# Reading a three-helix minibinder against an oxidase-like domain

## How the starting design sat

The target was a pyridoxamine 5'-phosphate oxidase N-terminal domain-containing protein from a Cloimonadota bacterium, possibly one domain of a longer chain. The binder was a 67-residue minibinder built from three helices. Everything said here about structure or binding was computed from predicted models; none of it was measured.

Target sequence: MFENIKQEIFSQFKEMQTVFFATCDNERPYVRPMLLLYVNDKFLVATGTEDAKTPQLKINPNFEFCYFIEKDSGHGYIRGTGRVEFIQDIQIRKHFIDKFSYIRHYWQEPEDPSYILLQLHVDSFEYMRPGEQTSEKVQL

Starting design: SRTKAMEGLQLLVFLAELNGLTNDEITEVIDIFFEENDPKDKEVDEELKKSFVEIMEEILKKRAARQ

Backbone model:
Amino acid sequence: MFENIKQEIFSQFKEMQTVFFATCDNERPYVRPMLLLYVNDKFLVATGTEDAKTPQLKINPNFEFCYFIEKDSGHGYIRGTGRVEFIQDIQIRKHFIDKFSYIRHYWQEPEDPSYILLQLHVDSFEYMRPGEQTSEKVQL
Amino acid sequence: SRTKAMEGLQLLVFLAELNGLTNDEITEVIDIFFEENDPKDKEVDEELKKSFVEIMEEILKKRAARQ
Repeated sequence: MFENIKQEIFSQFKEMQTVFFATCDNERPYVRPMLLLYVNDKFLVATGTEDAKTPQLKINPNFEFCYFIEKDSGHGYIRGTGRVEFIQDIQIRKHFIDKFSYIRHYWQEPEDPSYILLQLHVDSFEYMRPGEQTSEKVQL
Repeated sequence: SRTKAMEGLQLLVFLAELNGLTNDEITEVIDIFFEENDPKDKEVDEELKKSFVEIMEEILKKRAARQ
């Protein structure tokens, strides 16, 4: 049961799901699928230093993701907009290696310089509830 | 290569989600993907040894066998 729209939005996320993640290189947008991690009400993604999005986000930390939702009641989506934080804390980086096997397959040591862990600080959501035709904007 | 393995993994996970697999089942998909396409294997660095279609077929077959 949801007490408000914000609680409903957060309830849509599993620990791991595909989202479409947008970044910018100057004025040019780029988008690709990524695994969005949701742990203790925090959003994170893991990627590599050789990925093109890494230097883009170092210069412009703004992102948007789109999470498509399919339910028996219909289709919906959540767009999350905000800024990334590069996580340096070794204990946090190790926790995500220990928790997510896909991260562990790529990077075994939290100090690995090729391992990039990003926390997504969402400033706002745009939510189209599954089965509805209009969306709502929510500031956080 | 790590780039090719990441691209293949991302598509495989998306297909698994579209087929209604749970996070636990998707974790199994991921583990099988890396068992078949070890990112530390130099042969995999040049090209994937098993396509995502083949891996998904194996997962669905294993899933059906558990019924």

In the starting model, helices 1 and 2 of the binder did most of the touching. On helix 1, the binder's Gln10, Val13 and Phe14 lay along target strands, reaching Pro33 and Met34, Leu35, and Thr18 and Phe20 respectively. Glu17 sat further along, hydrogen-bonded to target Thr18. On helix 2, Asn23, Ile26 and Ile30 gathered around target Met16, Asp31 hydrogen-bonded to Ser101 and His105, and Phe34 rested on a patch formed by Tyr102, His105 and Tyr106.

Each design below carried one or two substitutions and was compared with the baseline, meaning the best design so far.

## The aromatic patch and the loop beside it

F14Y + F34M was predicted to weaken binding, and by a large margin. In the baseline, Phe14 sat against target Thr18 and Phe20, while Phe34 covered Tyr102, His105 and Tyr106. The model could no longer place the altered binder reliably, so there were no new contacts to read. Tyrosine's added polar hydroxyl may have suited the surroundings of Phe20 poorly, but the two substitutions were not separated. The baseline stayed as it was.

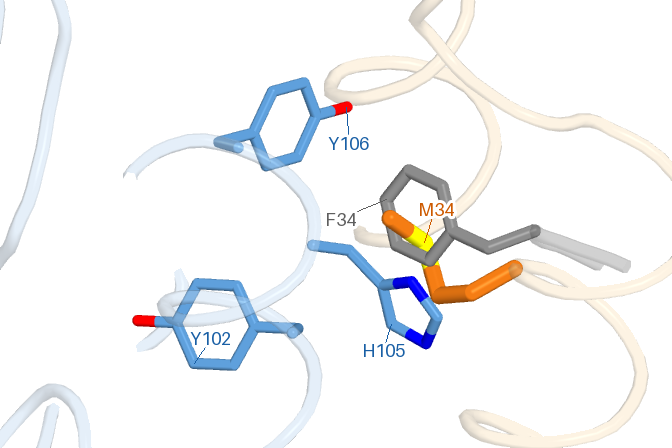
F34M at the target's Tyr102, His105 and Tyr106, with the old side chain in gray, the new one in orange and the target residues in blue. These views use one predicted model apiece and draw its polar contacts as dashes; the text goes by what most predictions agree on, which may be fewer bonds.

P39A on the target: probable impairment, according to the models. Pro39 lies in the loop after helix 2 and had only a slight contact with target His105. Alanine had no steady contact at all. Elsewhere, Val13 lost target Leu35 and Phe34 lost Tyr102. The smaller side chain gave up very little directly, so the local contacts do not really explain the result. The proline was kept.

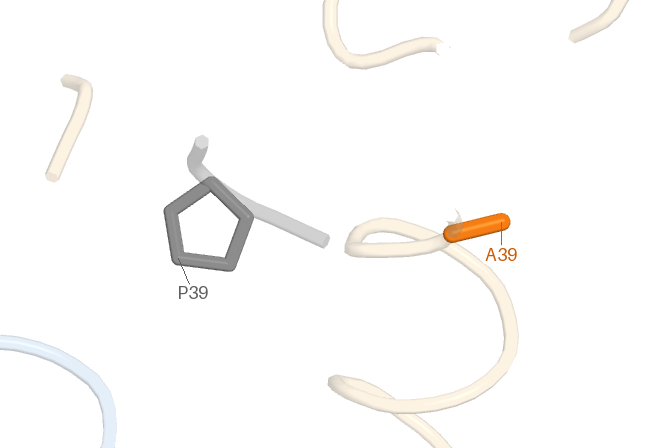
P39A, with the old binder laid onto the new pose and no target residue close enough to be drawn.

## The strand around Pro33

Once Q10A was adopted, the binder was predicted to bind the target more tightly. Gln10 had lain on target Pro33 and Met34. Ala10 kept both, added Leu35, and its backbone formed a hydrogen bond to Thr18. Nearby, the binder's Thr3 gained a hydrogen bond to Asp51 and Met6 reached Trp107, although Glu17 lost its contacts with Thr18 and Asn23 lost Lys14. A small, nonpolar residue probably suits this largely nonpolar stretch better than glutamine does. Q10A was carried forward into the new baseline.

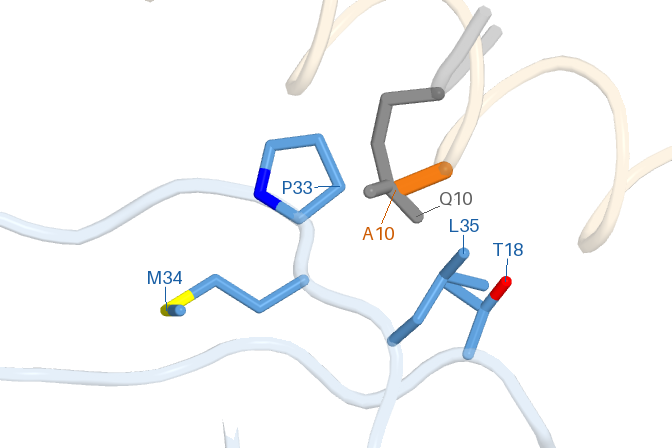
Q10A beside the target's Thr18, Pro33, Met34 and Leu35.

## Phenylalanines on both helices

F34T was predicted to weaken binding, again by a large margin. Phe34 had covered target Tyr102, His105 and Tyr106; Thr34 held no steady contact with the target. The whole binder shifted, bringing Glu47, Ser51 and Glu54 to Tyr106, Tyr102 and Ser101, while Thr3 lost its hydrogen bond to Asp51 and Ile30 lost Met16. The likely reason is that threonine is too small to fill the space the phenylalanine had occupied. Phe34 remained in the baseline.

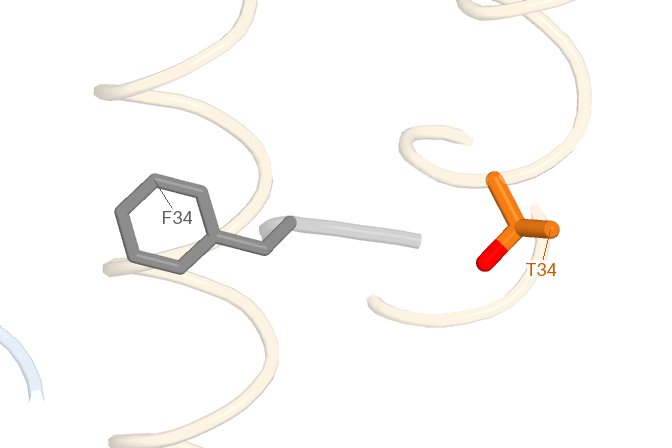
F34T, with the old binder laid onto the new pose and no target residue close enough to be drawn.

F14S on the target: probable impairment, by computed ranking. In the baseline, Phe14 touched target Thr18, Phe20 and Phe68, and its backbone hydrogen-bonded to Thr18. Ser14 kept only the contact with Thr18. Two gains elsewhere, Leu11 on Pro33 and Ile30 on Tyr102, did not make up the difference. Serine is small and polar, so it probably left the two target phenylalanines poorly covered. The baseline was unchanged.

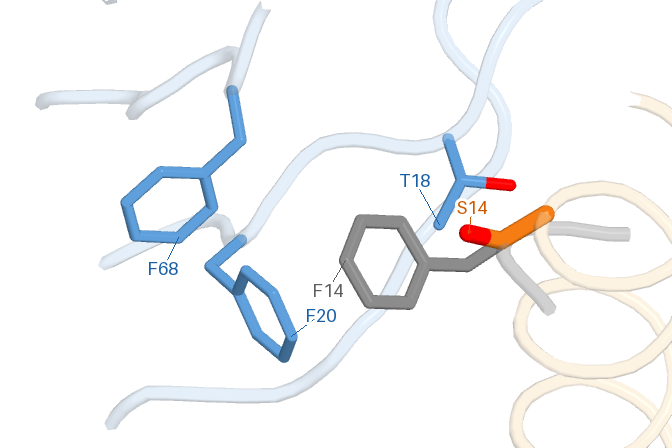
F14S near the target's Thr18, Phe20 and Phe68.

## The far end of helix 1

With E17R + L18T in place, the binder was expected to bind the target much more loosely. Glu17 had formed a salt bridge with target Lys14 and lain against Gln17, whereas Leu18 had only a faint contact with Glu70. The model gave no trustworthy placement for the altered binder. Arginine would have set a positive charge near the positive Lys14, which may have contributed, but nothing here separates it from L18T. Neither substitution was kept.

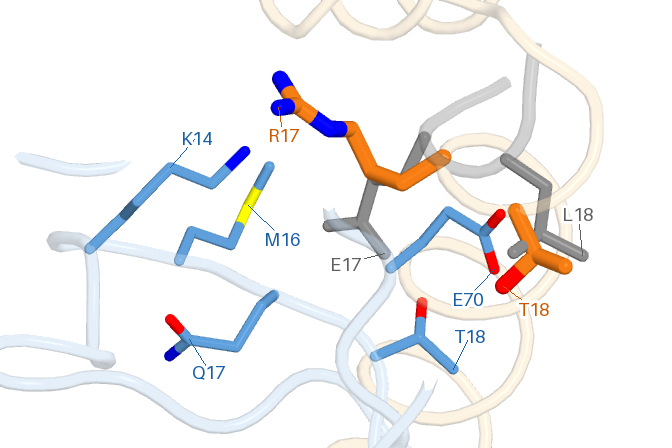
E17R and L18T, with the variant laid onto the earlier design's pose and the target's Lys14, Met16, Gln17, Thr18 and Glu70 drawn.

## The start of helix 1, beside Tyr106 and Trp107

R2Y was predicted to have no effect on binding. The side chain of Arg2 had hydrogen-bonded to the backbone of target Tyr106. Tyr2 lost that bond but lay against Tyr106 and Trp107, and Leu18 picked up Phe68. Contact between aromatic rings may have compensated for the missing hydrogen bond. Arginine stayed in the baseline.

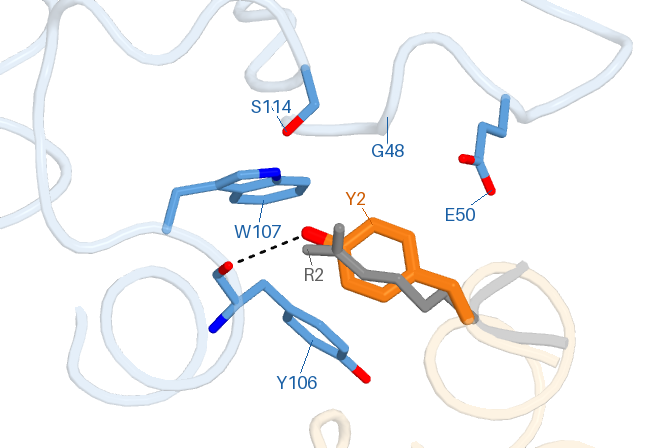
R2Y with the target's Gly48, Glu50, Tyr106, Trp107 and Ser114.

R2K on the target: probable wash, in the predictions. Lysine kept the positive charge but not the hydrogen bond to the backbone of Tyr106; it simply rested against that residue. Since tyrosine had also given up the bond without a predicted cost, the bond itself probably counted for little. Arg2 again stayed.

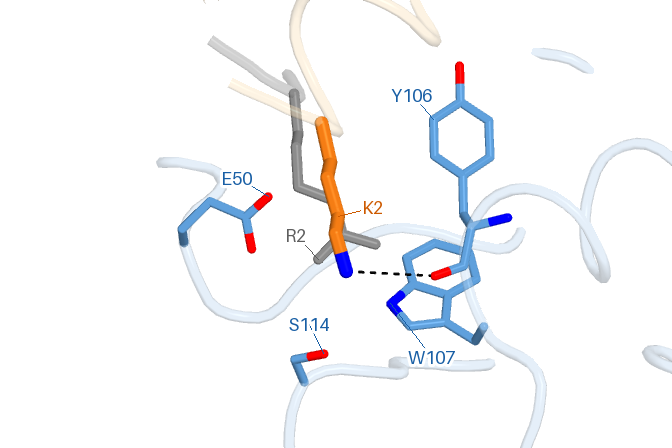
R2K with the target's Glu50, Tyr106, Trp107 and Ser114.

With T3V + F34Y in place, the binder was predicted to bind the target as before. Thr3 had hydrogen-bonded to target Asp51; Val3 lost that bond but touched both Glu50 and Asp51. Tyr34 kept all three of phenylalanine's contacts and added a hydrogen bond to Tyr106. The binder's Arg2 also formed a salt bridge with Glu50. These gains may have balanced the loss at Asp51, though the two substitutions were tested only together. The baseline did not change.

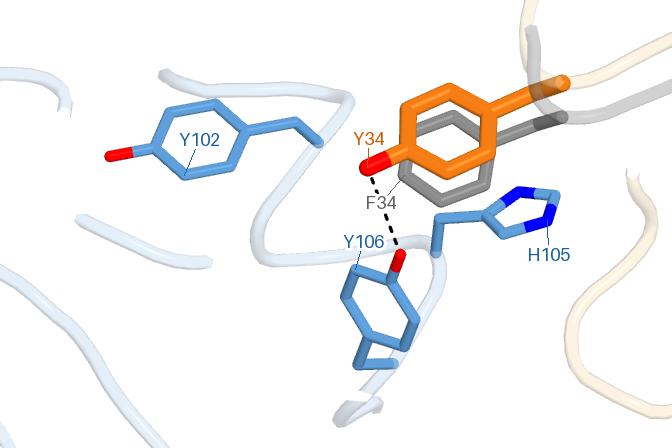
F34Y at the target's Tyr102, His105 and Tyr106.

## Along helix 1 and back to the patch

R2M + A10K was predicted to weaken binding by a large margin. Arg2 had held the backbone of target Tyr106, and Ala10 had sat on Pro33, Met34 and Leu35. The model lost any dependable placement. Because other changes at position 2 had made no predicted difference, suspicion falls on A10K, which puts a long, charged side chain against a nonpolar strand. That remains an inference, as A10K was never tried alone. Both original residues stayed.

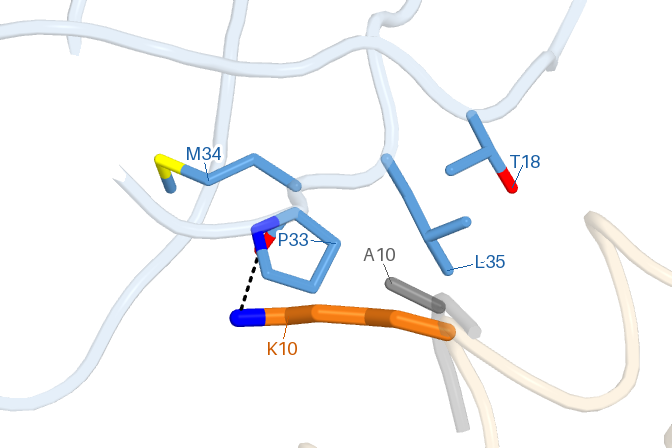
A10K near the target's Thr18, Pro33, Met34 and Leu35.

E7F + L9T on the target: probable impairment, as modelled. Glu7 had touched target Arg32 and Pro33, despite carrying the same charge as nearby Asp51; Phe7 kept only Arg32. Leu9 had touched Leu35 and Tyr102, and Thr9 kept only Tyr102. Thr3 also lost Asp51, and Met6 lost Trp107, while Ala5, Leu11 and Leu18 made new contacts. Threonine's smaller, more polar side chain may have covered Leu35 less well, but the contribution of each substitution is unknown. The baseline held.

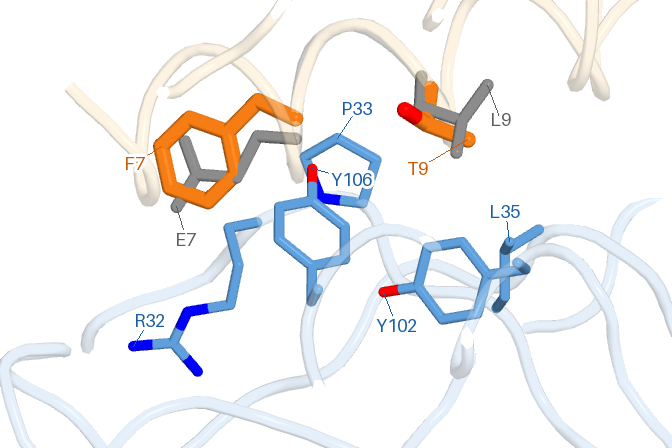
E7F and L9T with the target's Arg32, Pro33, Leu35, Tyr102 and Tyr106.

With R2S + F34M in place, the binder was expected to bind the target as before. Ser2 lost arginine's hydrogen bond but still touched target Tyr106. Met34 kept contact with Tyr102, His105 and Tyr106, just as phenylalanine had. Methionine is probably bulky and nonpolar enough to cover this patch without an aromatic ring. Neither substitution entered the baseline.

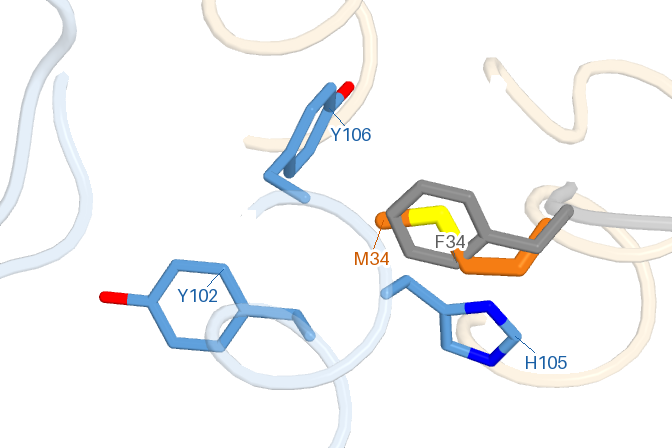
F34M at the target's Tyr102, His105 and Tyr106.

## Glu70 and the middle of helix 2

L18K + F33W was predicted to improve binding. Leu18 had scarcely reached target Glu70, while Lys18 formed a salt bridge with it. On helix 2, Phe33 had a slight contact with Tyr106, and Trp33 had no steady one. Asn23 gained a side-chain hydrogen bond to the backbone of Met16, and Ile26 reached Met16 too, while Thr3 lost its bond to Asp51 and Glu17 its salt bridge with Lys14. The opposite charges at Lys18 and Glu70 offer a plausible reason, but the substitutions were not separated. Both were carried forward.

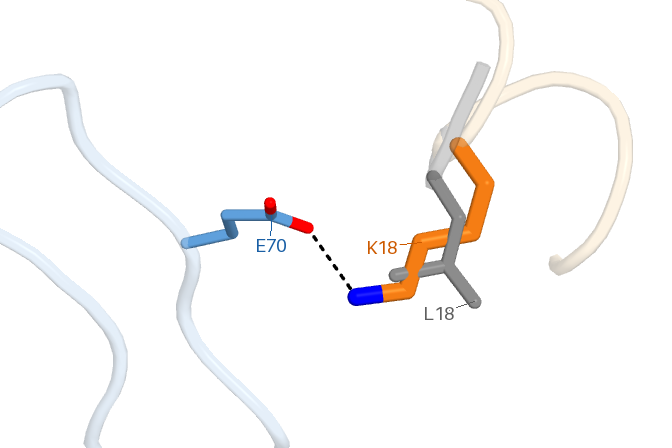
L18K beside the target's Glu70.

K18R + I30V on the target: probable impairment, and a large one in the predictions. Arg18 kept the positive charge but lost the salt bridge, leaving only slight contacts with target Phe68 and Glu70. Val30 was left with faint contacts where Ile30 had sat firmly on Tyr102. Asn23 and Ile26 also lost Met16, though Glu17 regained its salt bridge with Lys14. Valine's smaller size may explain the weaker contact at Tyr102; the share due to each substitution is unknown. Lys18 and Ile30 were retained.

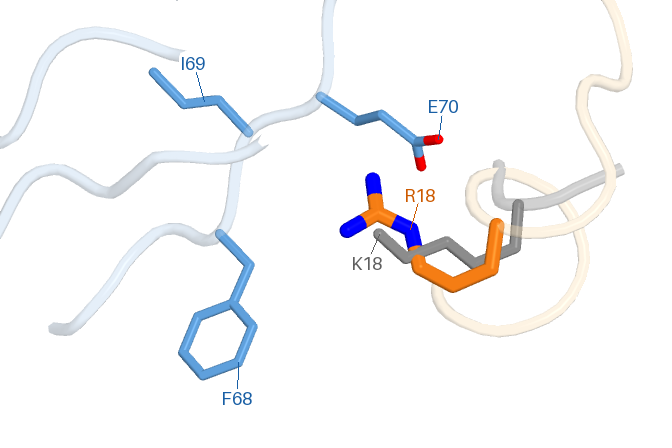
K18R with the target's Phe68, Ile69 and Glu70.

## Helix 3, and helix 1 against Phe20

Once K49F was adopted, the binder was predicted to bind the target far more tightly. Position 49 is on helix 3, and neither lysine nor phenylalanine had a steady contact with the target. Elsewhere, Leu9 and Lys40 reached target Tyr106 and Leu11 reached Pro33, while Met6 lost Thr47 and Phe14 lost Phe20. Those modest exchanges do not account for so large a predicted gain, and its cause remains open. K49F joined the baseline.

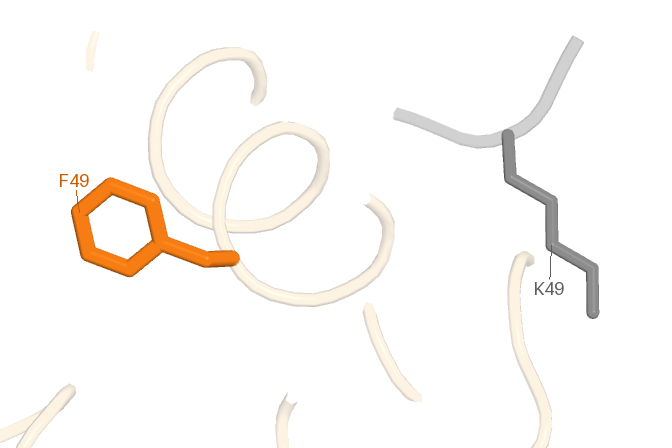
K49F, with the old binder laid onto the new pose and no target residue close enough to be drawn.

I59V was predicted to have no effect on binding. This position, also on helix 3, had no steady target contact before or after. Exchanging one nonpolar side chain for a slightly smaller one away from the interface would be expected to change little. Ile59 stayed.

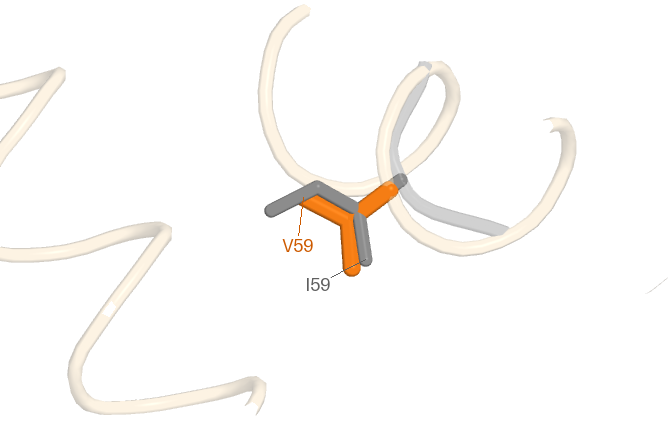
I59V, with no target residue close enough to be drawn.

L11M on the target: probable wash, by the computed ranking. Leu11 had touched target Phe20 and Pro33, and Met11 touched the same two. Both side chains are nonpolar and similar in size, which probably explains the unchanged result. Leucine was kept.

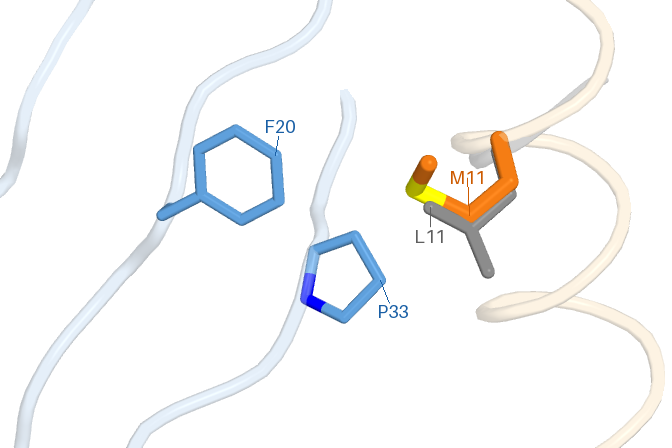
L11M with the target's Phe20 and Pro33.

## The finished interface

The best design overall was therefore the one carrying Q10A + L18K + F33W + K49F, predicted to bind far more tightly than the starting design.

Final design: SRTKAMEGLALLVFLAEKNGLTNDEITEVIDIWFEENDPKDKEVDEELFKSFVEIMEEILKKRAARQ

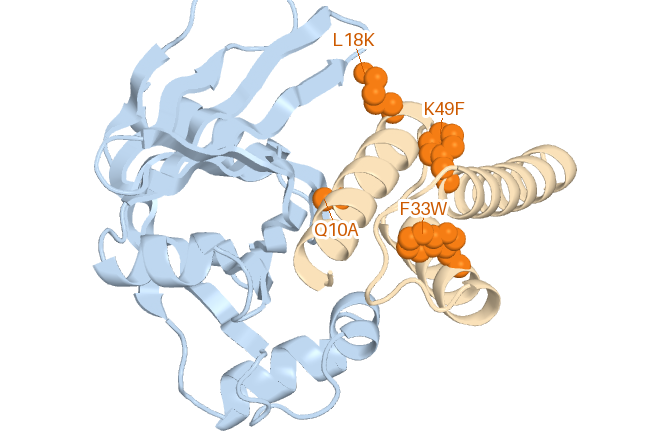
The whole final complex, with the target in pale blue, the binder in pale orange and the side chains that differ from the start shown as orange spheres.

## What this target wants from a binder

The predictions favored a nonpolar helix 1 against the target strands. Position 10 did best with small, nonpolar alanine, which sat on Pro33, Met34 and Leu35; lysine there appeared only in a failed combination. Position 14 favored phenylalanine near Thr18 and Phe68: serine alone was worse, and tyrosine failed in combination. Position 11 accepted leucine or methionine.

On helix 2, position 34 needed bulk against His105 and Tyr106. Threonine cost a great deal, while tyrosine and methionine each appeared in a combination that held level. Methionine also appeared in one that failed, alongside F14Y. Ile30 on Tyr102 is probably best left large, though valine was tested only together with K18R. Asn23 and Ile26 at Met16, and Asp31 at Ser101 and His105, were never changed, so their contacts suggest a role without proving one.

At the edges, charge seemed to matter at some positions more than others. Lysine at position 18 could pair with Glu70, but its benefit was never isolated from F33W. An acid at position 17 looks sensible near Lys14, with the same caution about combined substitutions. Position 2 was forgiving.

The predictions advise against small or polar replacements for the phenylalanines at 14 and 34, and probably against a long charged side chain at position 10. They also favor keeping Pro39 and placing phenylalanine at position 49, although the contacts explain neither preference well.